The target is the UPF0251 protein B6U72_02040.

Target sequence: MPRKGRPKCLRIVKDKPKADYFKPRGVPLKNLDSVTLKLEEMEAMRLVDLKGFEHKKAAEEMKVSRRTLARDLKKGRKELVEALVEGKAIEIRGGFFATEDRIFLCRECGHEWVSQPGKGRPDGCPDCGEKDIQRRVQDE

Starting minibinder sequence: DDEEIRRLAELLRRYRELRRQGEEDSEEGEELAERMAKILTRFMEGYDPDAVWDARAAALAEDQ

Backbone model:
Amino acid sequence: MPRKGRPKCLRIVKDKPKADYFKPRGVPLKNLDSVTLKLEEMEAMRLVDLKGFEHKKAAEEMKVSRRTLARDLKKGRKELVEALVEGKAIEIRGGFFATEDRIFLCRECGHEWVSQPGKGRPDGCPDCGEKDIQRRVQDE
Amino acid sequence: DDEEIRRLAELLRRYRELRRQGEEDSEEGEELAERMAKILTRFMEGYDPDAVWDARAAALAEDQ
């Protein structure tokens, strides 16, 4: 029997897209179906299809397995093509991801992890228990 | 640009043919989807979303 409700891996999305909705011209909104493209699916395509990263490098950037990356790519590509074939709008939203500013580093053991959305700052390292942690921040 | 729009239109026509044959999930179908996605992501990231739909219109106009 298939399992229910298995949680998806949290992905790192480095850059959010500049636009989150793409609509065919001349189609009334009331008659317009849409496909939903998850942010992790768009990020996988940005790294591989736009920037030309090999799957190994893209998976490392997103902190997921290569299998998870391949699944995100396949789903994203299929959703884009579905929108193009059927004349549907493309909406980029949802998904299970984190940005780099939610990555924490333990200064004692070096463990890195992603805080869950809505949980705030962690109390300490989930691996070693020490409280000397910092948010990993990249200067722009 | 116009060349990438024409290329996308050609890929779309072939993909629609595979879809009519029930072969969209085949290896060829996945390869076509990958090639289309490479073009589509450039249009979407380049703030030229209308190019996506222009390519579709060109592809449909050549279908008889």

Every structure and every effect on binding described here is a computed prediction, not a measurement.

## Mutant 1

Is M44I+E45L bad news for binding, compared with the starting design as parent?

Result: Yes, the prediction is very bad news, and the parent stays. In binder helix 2, Met44 packs against target Phe22 and Leu80, whereas Ile44 reaches only Phe22. Binder position 45 trades target Leu50 for Met42. The pose shifts, and helices 1 and 3 also lose contacts. A shorter, branched side chain may fit position 44 poorly, though neither substitution is tested alone.

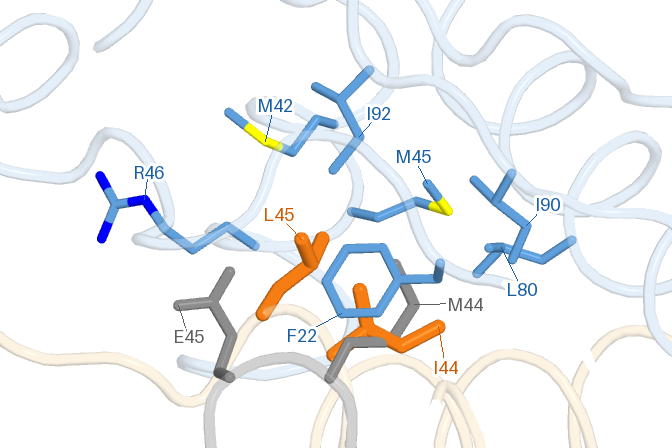
M44I+E45L, with old side chains in gray, new ones in orange and target residues, including Phe22, Met42 and Leu80, in blue. Throughout, dashed lines are the polar contacts of just the one model drawn; some don't hold up in repeat predictions, and the text doesn't count them.

## Mutant 2

Is R19K+Y47Q+D50N a favourable change?

Result: It is predicted to be neutral, and the parent stays. In binder helix 1, Lys19 keeps arginine's salt bridge to target Glu86 but loses Glu82 and Val85. In helix 3, Asn50 gives up aspartate's bridge to target Arg25. Binder loop position 47 makes no lasting contact either way. The lost charge pairs appear dispensable.

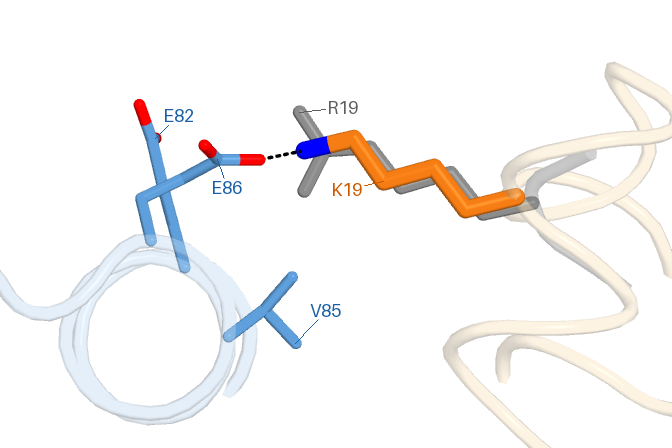
R19K beside target Glu82, Val85 and Glu86.

## Mutant 3

Does A37V+E45Y+A57E strengthen binding?

Result: Yes, it strengthens predicted binding, and this mutant becomes the parent. In binder helix 2, Ala37 meets only target Arg77, while Val37 also reaches Met45, Asp49 and Leu80. Binder Glu45 meets only target Leu50, while Tyr45 adds Lys16, Pro17, Met42 and Arg46 and hydrogen-bonds to the Met42 backbone. In helix 3, Glu57 forms a salt bridge with target Arg25, where alanine made no stable contact. Fuller packing plausibly helps, but no single substitution can take the credit.

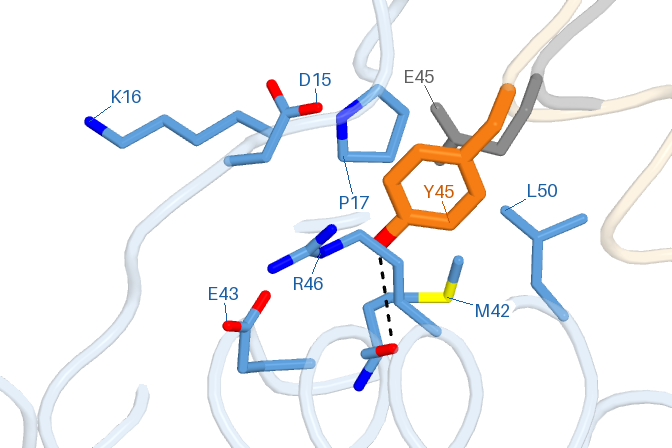
E45Y among target Lys16, Pro17, Met42, Arg46 and Leu50.

## Mutant 4

Does binding rise after P49A+R56Q?

Result: No, predicted binding falls, and both helix 3 substitutions are dropped. Binder Ala49 still touches target Phe22, as proline did. Binder Arg56 hydrogen-bonds to the backbone of target Leu84 and Val85 and rests against Leu84 and Gly87, but Gln56 retains only the bond to Leu84. Arginine probably suits this spot because the end of a helix exposes carbonyl oxygens to its long, positive side chain.

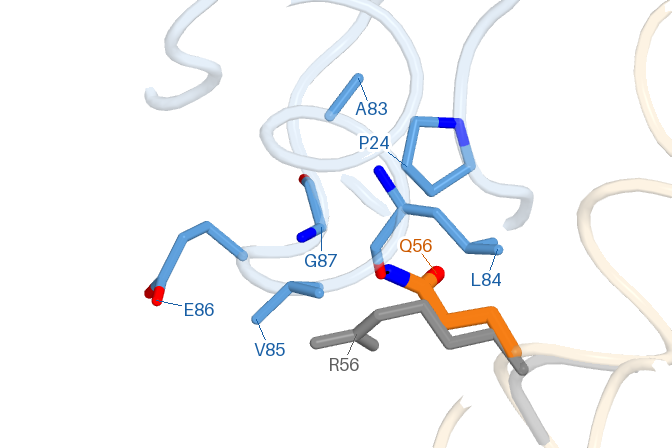
R56Q near target Leu84, Val85 and Gly87.

## Mutant 5

How should M36F+R56F rank against the parent?

Result: Far below it in predicted binding, so the parent stands. Binder position 36, in helix 2, contacts target Val81 with either side chain. Binder Phe56 lies against target Pro24, Leu84 and Ile90, but its ring cannot make arginine's hydrogen bonds. Hydrophobic contact seems a poor replacement for them, although the bulkier binder Phe36 may share the blame.

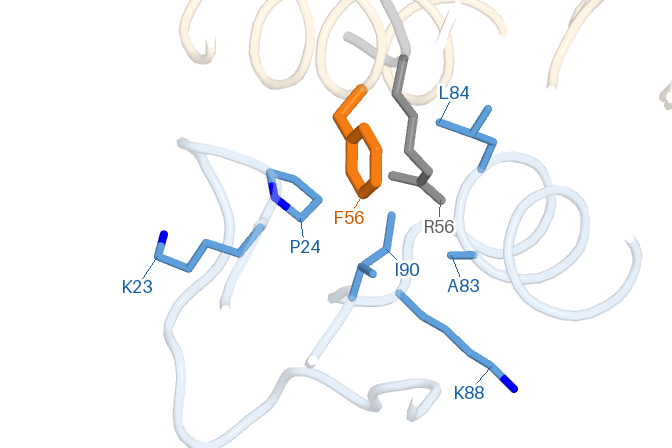
R56F near target Pro24, Leu84 and Ile90, with the old binder laid onto the new pose.

## Mutant 6

Is Y45V+R56K bad news for binding?

Result: Yes, predicted binding is much worse, and the parent is kept. The mutant cannot be placed reliably on the target, so its contacts are unknown. Valine is presumably too small to cover the patch under binder Tyr45, and lysine keeps the charge of binder Arg56 without its broad hydrogen-bonding group.

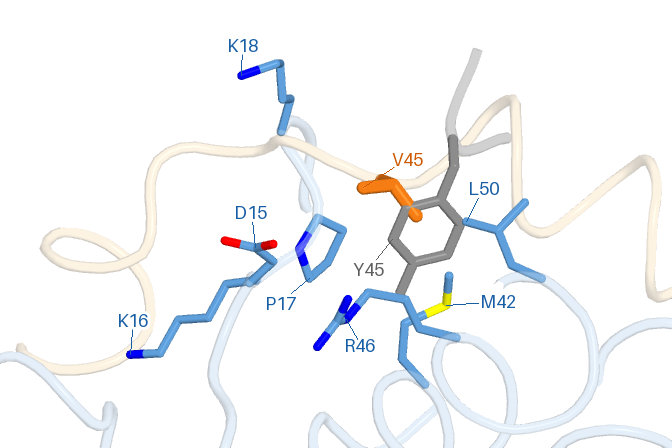
Y45V with target Lys16, Pro17, Met42, Arg46 and Leu50.

## Mutant 7

Would you call R16W+E34D favourable for binding?

Result: It is computed to be neither favourable nor harmful, and is not adopted. In binder helix 1, Arg16 only grazes target Val85, while Trp16 hydrogen-bonds to its backbone. In helix 2, the shorter Asp34 loses glutamate's packing and salt bridge with target Arg77, and some contacts elsewhere disappear. Gains and losses may cancel, or each may matter little.

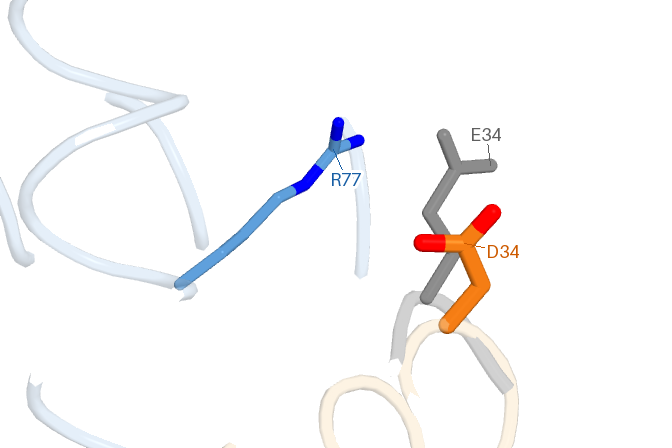
E34D beside target Arg77.

## Mutant 8

Does K38R+M44F+W53S strengthen binding?

Result: No, modelled binding gets weaker, and the parent remains. Binder position 38, in helix 2, stays against target Asp49. Binder Phe44 keeps methionine's contacts with target Phe22, Met42 and Leu80 and adds Ile90. In helix 3, Trp53 covers target Phe22, Lys23, Pro24 and Ile90 and hydrogen-bonds to the Lys23 backbone, whereas Ser53 touches only target Arg25. Losing the large ring is one likely cost.

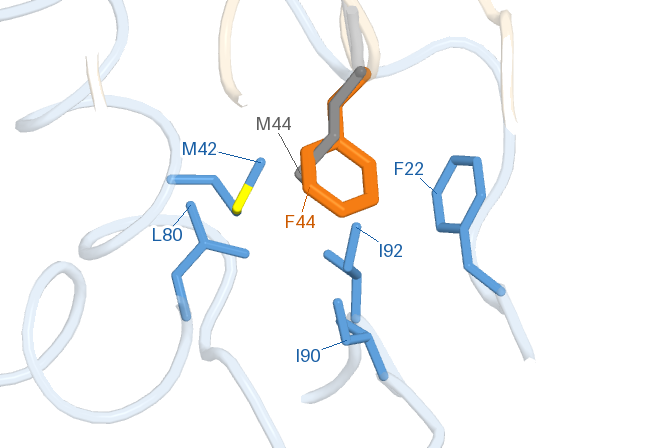
M44F among target Phe22, Met42, Leu80 and Ile90.

## Mutant 9

Does binding rise after A33S+K38R+M44F?

Result: No, it is predicted to fall, and nothing is carried forward. Binder position 33 skims target Val81 before and after, and binder position 38 still meets target Asp49. Binder Phe44 adds target Ile90 and a backbone-to-backbone hydrogen bond with Lys18, while binder Glu57 loses its bridge to target Arg25. With binder Trp53 intact here, suspicion also falls on the substitutions shared with mutant 8, M44F and K38R.

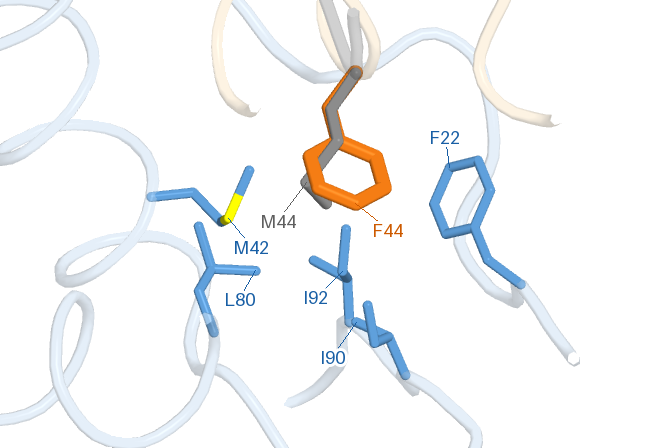
M44F with target Phe22, Met42, Leu80, Ile90 and Ile92.

## Mutant 10

Where does L40M+V52I rank against the parent?

Result: Above it in predicted binding, making this the new parent. In binder helix 2, Met40 sits against target Leu80 and Leu84, just as leucine did. In helix 3, Val52 brushes target Leu84, and Ile52 brushes target Ile90 as well. Flexible methionine and larger isoleucine may fit this hydrophobic surface more snugly, but the contacts change too little to explain the gain.

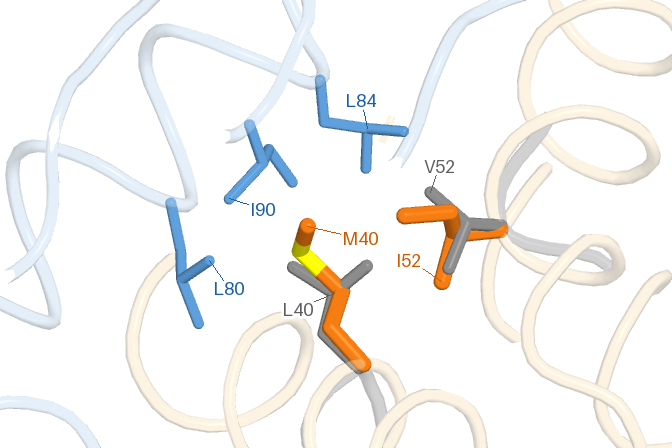
L40M+V52I beside target Leu80, Leu84 and Ile90.

## Mutant 11

Is E34R+D50Q+W53S bad news for binding?

Result: Yes, the prediction is bad news, and the parent stays. Binder Arg34 touches target Arg77 but cannot form glutamate's salt bridge. Binder position 50 remains at the fringe of target Arg25. Binder Ser53 hydrogen-bonds to the backbone of target Arg25 instead of Lys23 and lacks all of tryptophan's packing. This again suggests that the ring matters, though the charge reversal may contribute.

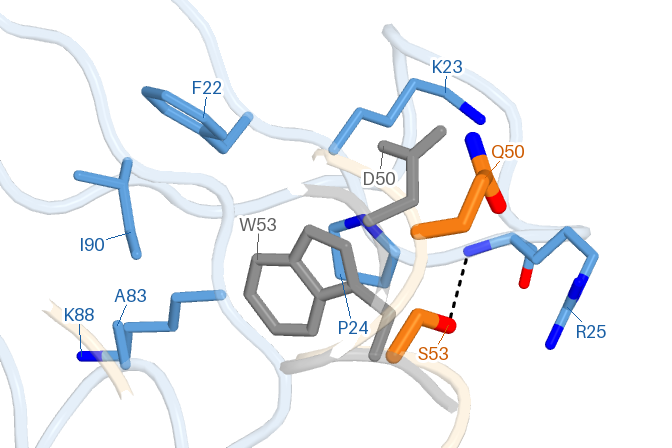
W53S+D50Q near target Phe22, Lys23, Pro24, Arg25 and Ile90.

## Mutant 12

Is R16W+E34R+M44F a favourable change?

Result: No, it is predicted to be unfavourable and is set aside. Binder Trp16 again bonds to the backbone of target Val85, while binder position 34 loses target Arg77 and binder Lys38 loses target Asp49. Binder Phe44 touches the same residues as Met44, which in this parent already reaches target Ile90. Since R16W was tolerated in mutant 7, E34R and M44F are the likelier causes.

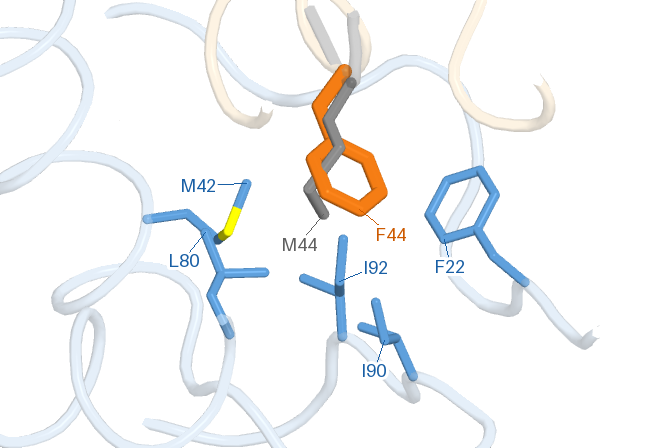
M44F surrounded by target Phe22, Met42, Leu80 and Ile90.

## Mutant 13

Does M44F+W53S strengthen binding?

Result: No, predicted binding gets much weaker, and the parent is retained. Binder Phe44 extends methionine's contacts to target Ile92. Binder Ser53 keeps a hydrogen bond to the target Lys23 backbone but exchanges tryptophan's broad packing for contact with target Arg25. That bond appears insufficient to rescue the pair. The contacts do not show why the loss is larger than in mutant 8.

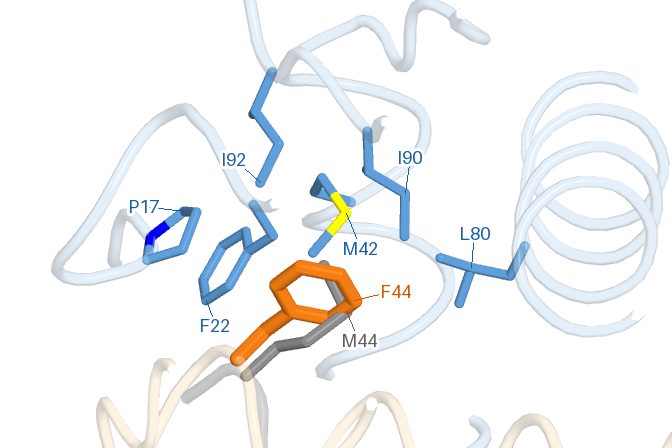
M44F near target Phe22, Met42, Leu80, Ile90 and Ile92.

## Mutant 14

Does binding rise after E34R+V37I+I52V?

Result: No, computed binding falls, so the parent holds. Binder Arg34 puts a positive charge beside target Arg77, where glutamate formed a salt bridge. Binder Ile37 adds target Val81 to valine's contacts, while binder Val52 loses isoleucine's light touch on target Leu84 and Ile90. Charge repulsion and the partial undoing of mutant 10 are both plausible costs.

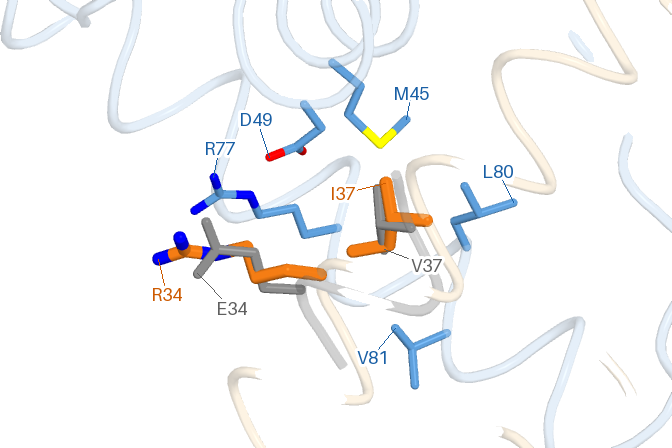
V37I+E34R beside target Met45, Asp49, Arg77, Leu80 and Val81.

## Mutant 15

How does L12V+Y15K+E57R rank against the parent?

Result: Level with it in predicted binding, and the parent is unchanged. In binder helix 1, Val12 keeps leucine's contact with target Leu84 but loses Val85. Binder Lys15 lies against target Val81 and Val85 as tyrosine did, presumably using its hydrocarbon stem. Binder Arg57 hardly meets target Arg25, so the salt bridge introduced in mutant 3 seems inessential.

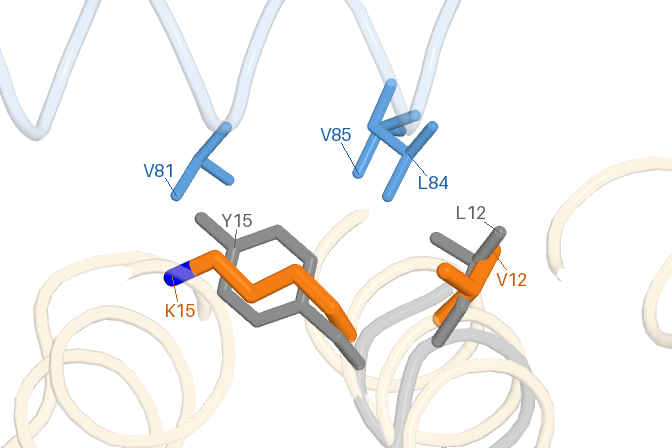
Y15K+L12V near target Val81, Leu84 and Val85.

## Mutant 16

Is M44T+I52L+R56S bad news for binding?

Result: Yes, a large loss is predicted, and the parent stays. Binder Thr44 keeps target Phe22 and Met42 and gains Pro17, but no longer reaches Leu80 or Ile90. Binder Leu52, like isoleucine, makes only glancing contacts. Binder Ser56 loses arginine's hydrogen bonds and scarcely reaches target Leu84. The new side chains at binder positions 44 and 56 are probably too short.

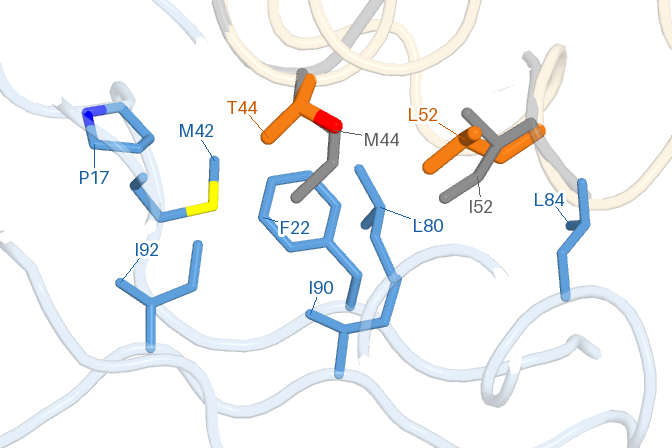
M44T+I52L among target Pro17, Phe22, Met42, Leu80, Leu84 and Ile90.

## Mutant 17

Would R42A+M44F be favourable for binding?

Result: No, it is predicted to be strongly unfavourable and is discarded. In binder helix 2, Arg42 leans on target Leu50, which Ala42 only skims. Binder Phe44 keeps methionine's partners and adds a backbone hydrogen bond to target Lys18, yet binder Leu8 and Arg56 both lose contact with target Leu84. The rigid ring may alter how the binder sits, although its effect cannot be separated from that of R42A.

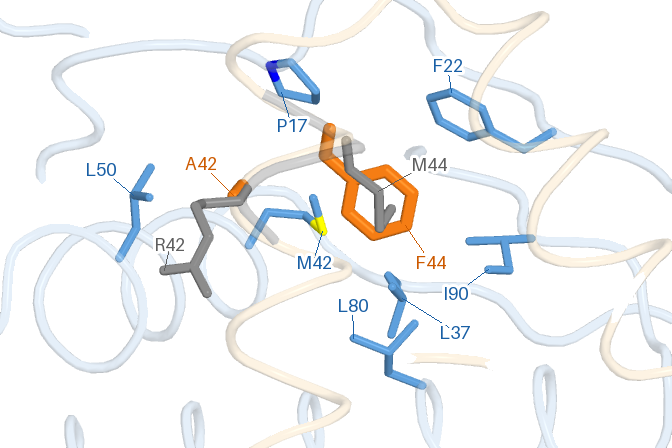
M44F+R42A with target Phe22, Met42, Leu50, Leu80 and Ile90.

## What the target wants

The best design is mutant 10, which carries A37V+L40M+E45Y+V52I+A57E relative to the start. It is predicted to bind better than the starting design, and its interface is modelled with confidence.

Final sequence: DDEEIRRLAELLRRYRELRRQGEEDSEEGEELAERMVKIMTRFMYGYDPDAIWDAREAALAEDQ

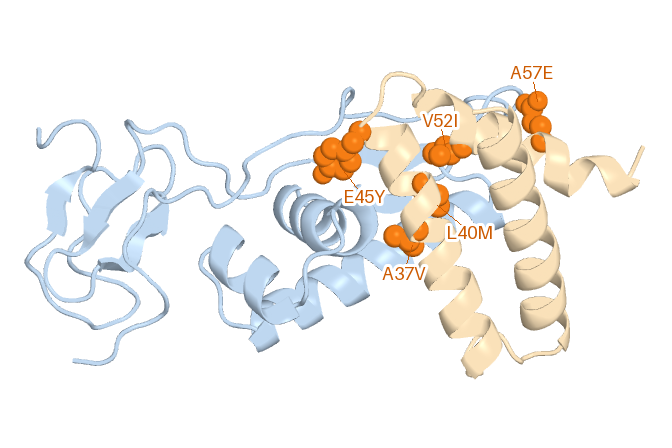
The final complex, with the target in pale blue, the binder in pale orange and side chains that differ from the start as orange spheres.

The predictions favour close hydrophobic packing from binder helix 2: valine at 37 against target Met45, Arg77 and Leu80, methionine at 40 against target Leu80 and Leu84, and flexible methionine at 44 among target Phe22, Met42, Leu80 and Ile90. They also favour large side chains that combine packing with hydrogen bonds to the target backbone. Binder Tyr45 does this at target Met42, binder Trp53 at target Lys23, and binder Arg56 at the target helix end around Leu84 and Val85. Binder Ile52 lightly borders the hydrophobic patch.

There appears to be more freedom at binder positions 12, 15, 16, 19, 47, 50 and 57, where several salt bridges can go with little predicted effect. Because the substitutions come in groups, each preference is an inference. Even so, predicted binding drops in every mutant that replaces binder Met44, shrinks Trp53 to serine, replaces Arg56, or puts arginine at binder position 34, near target Arg77. The predictions favour avoiding these changes, including phenylalanine at 44, even when it touches more of the target.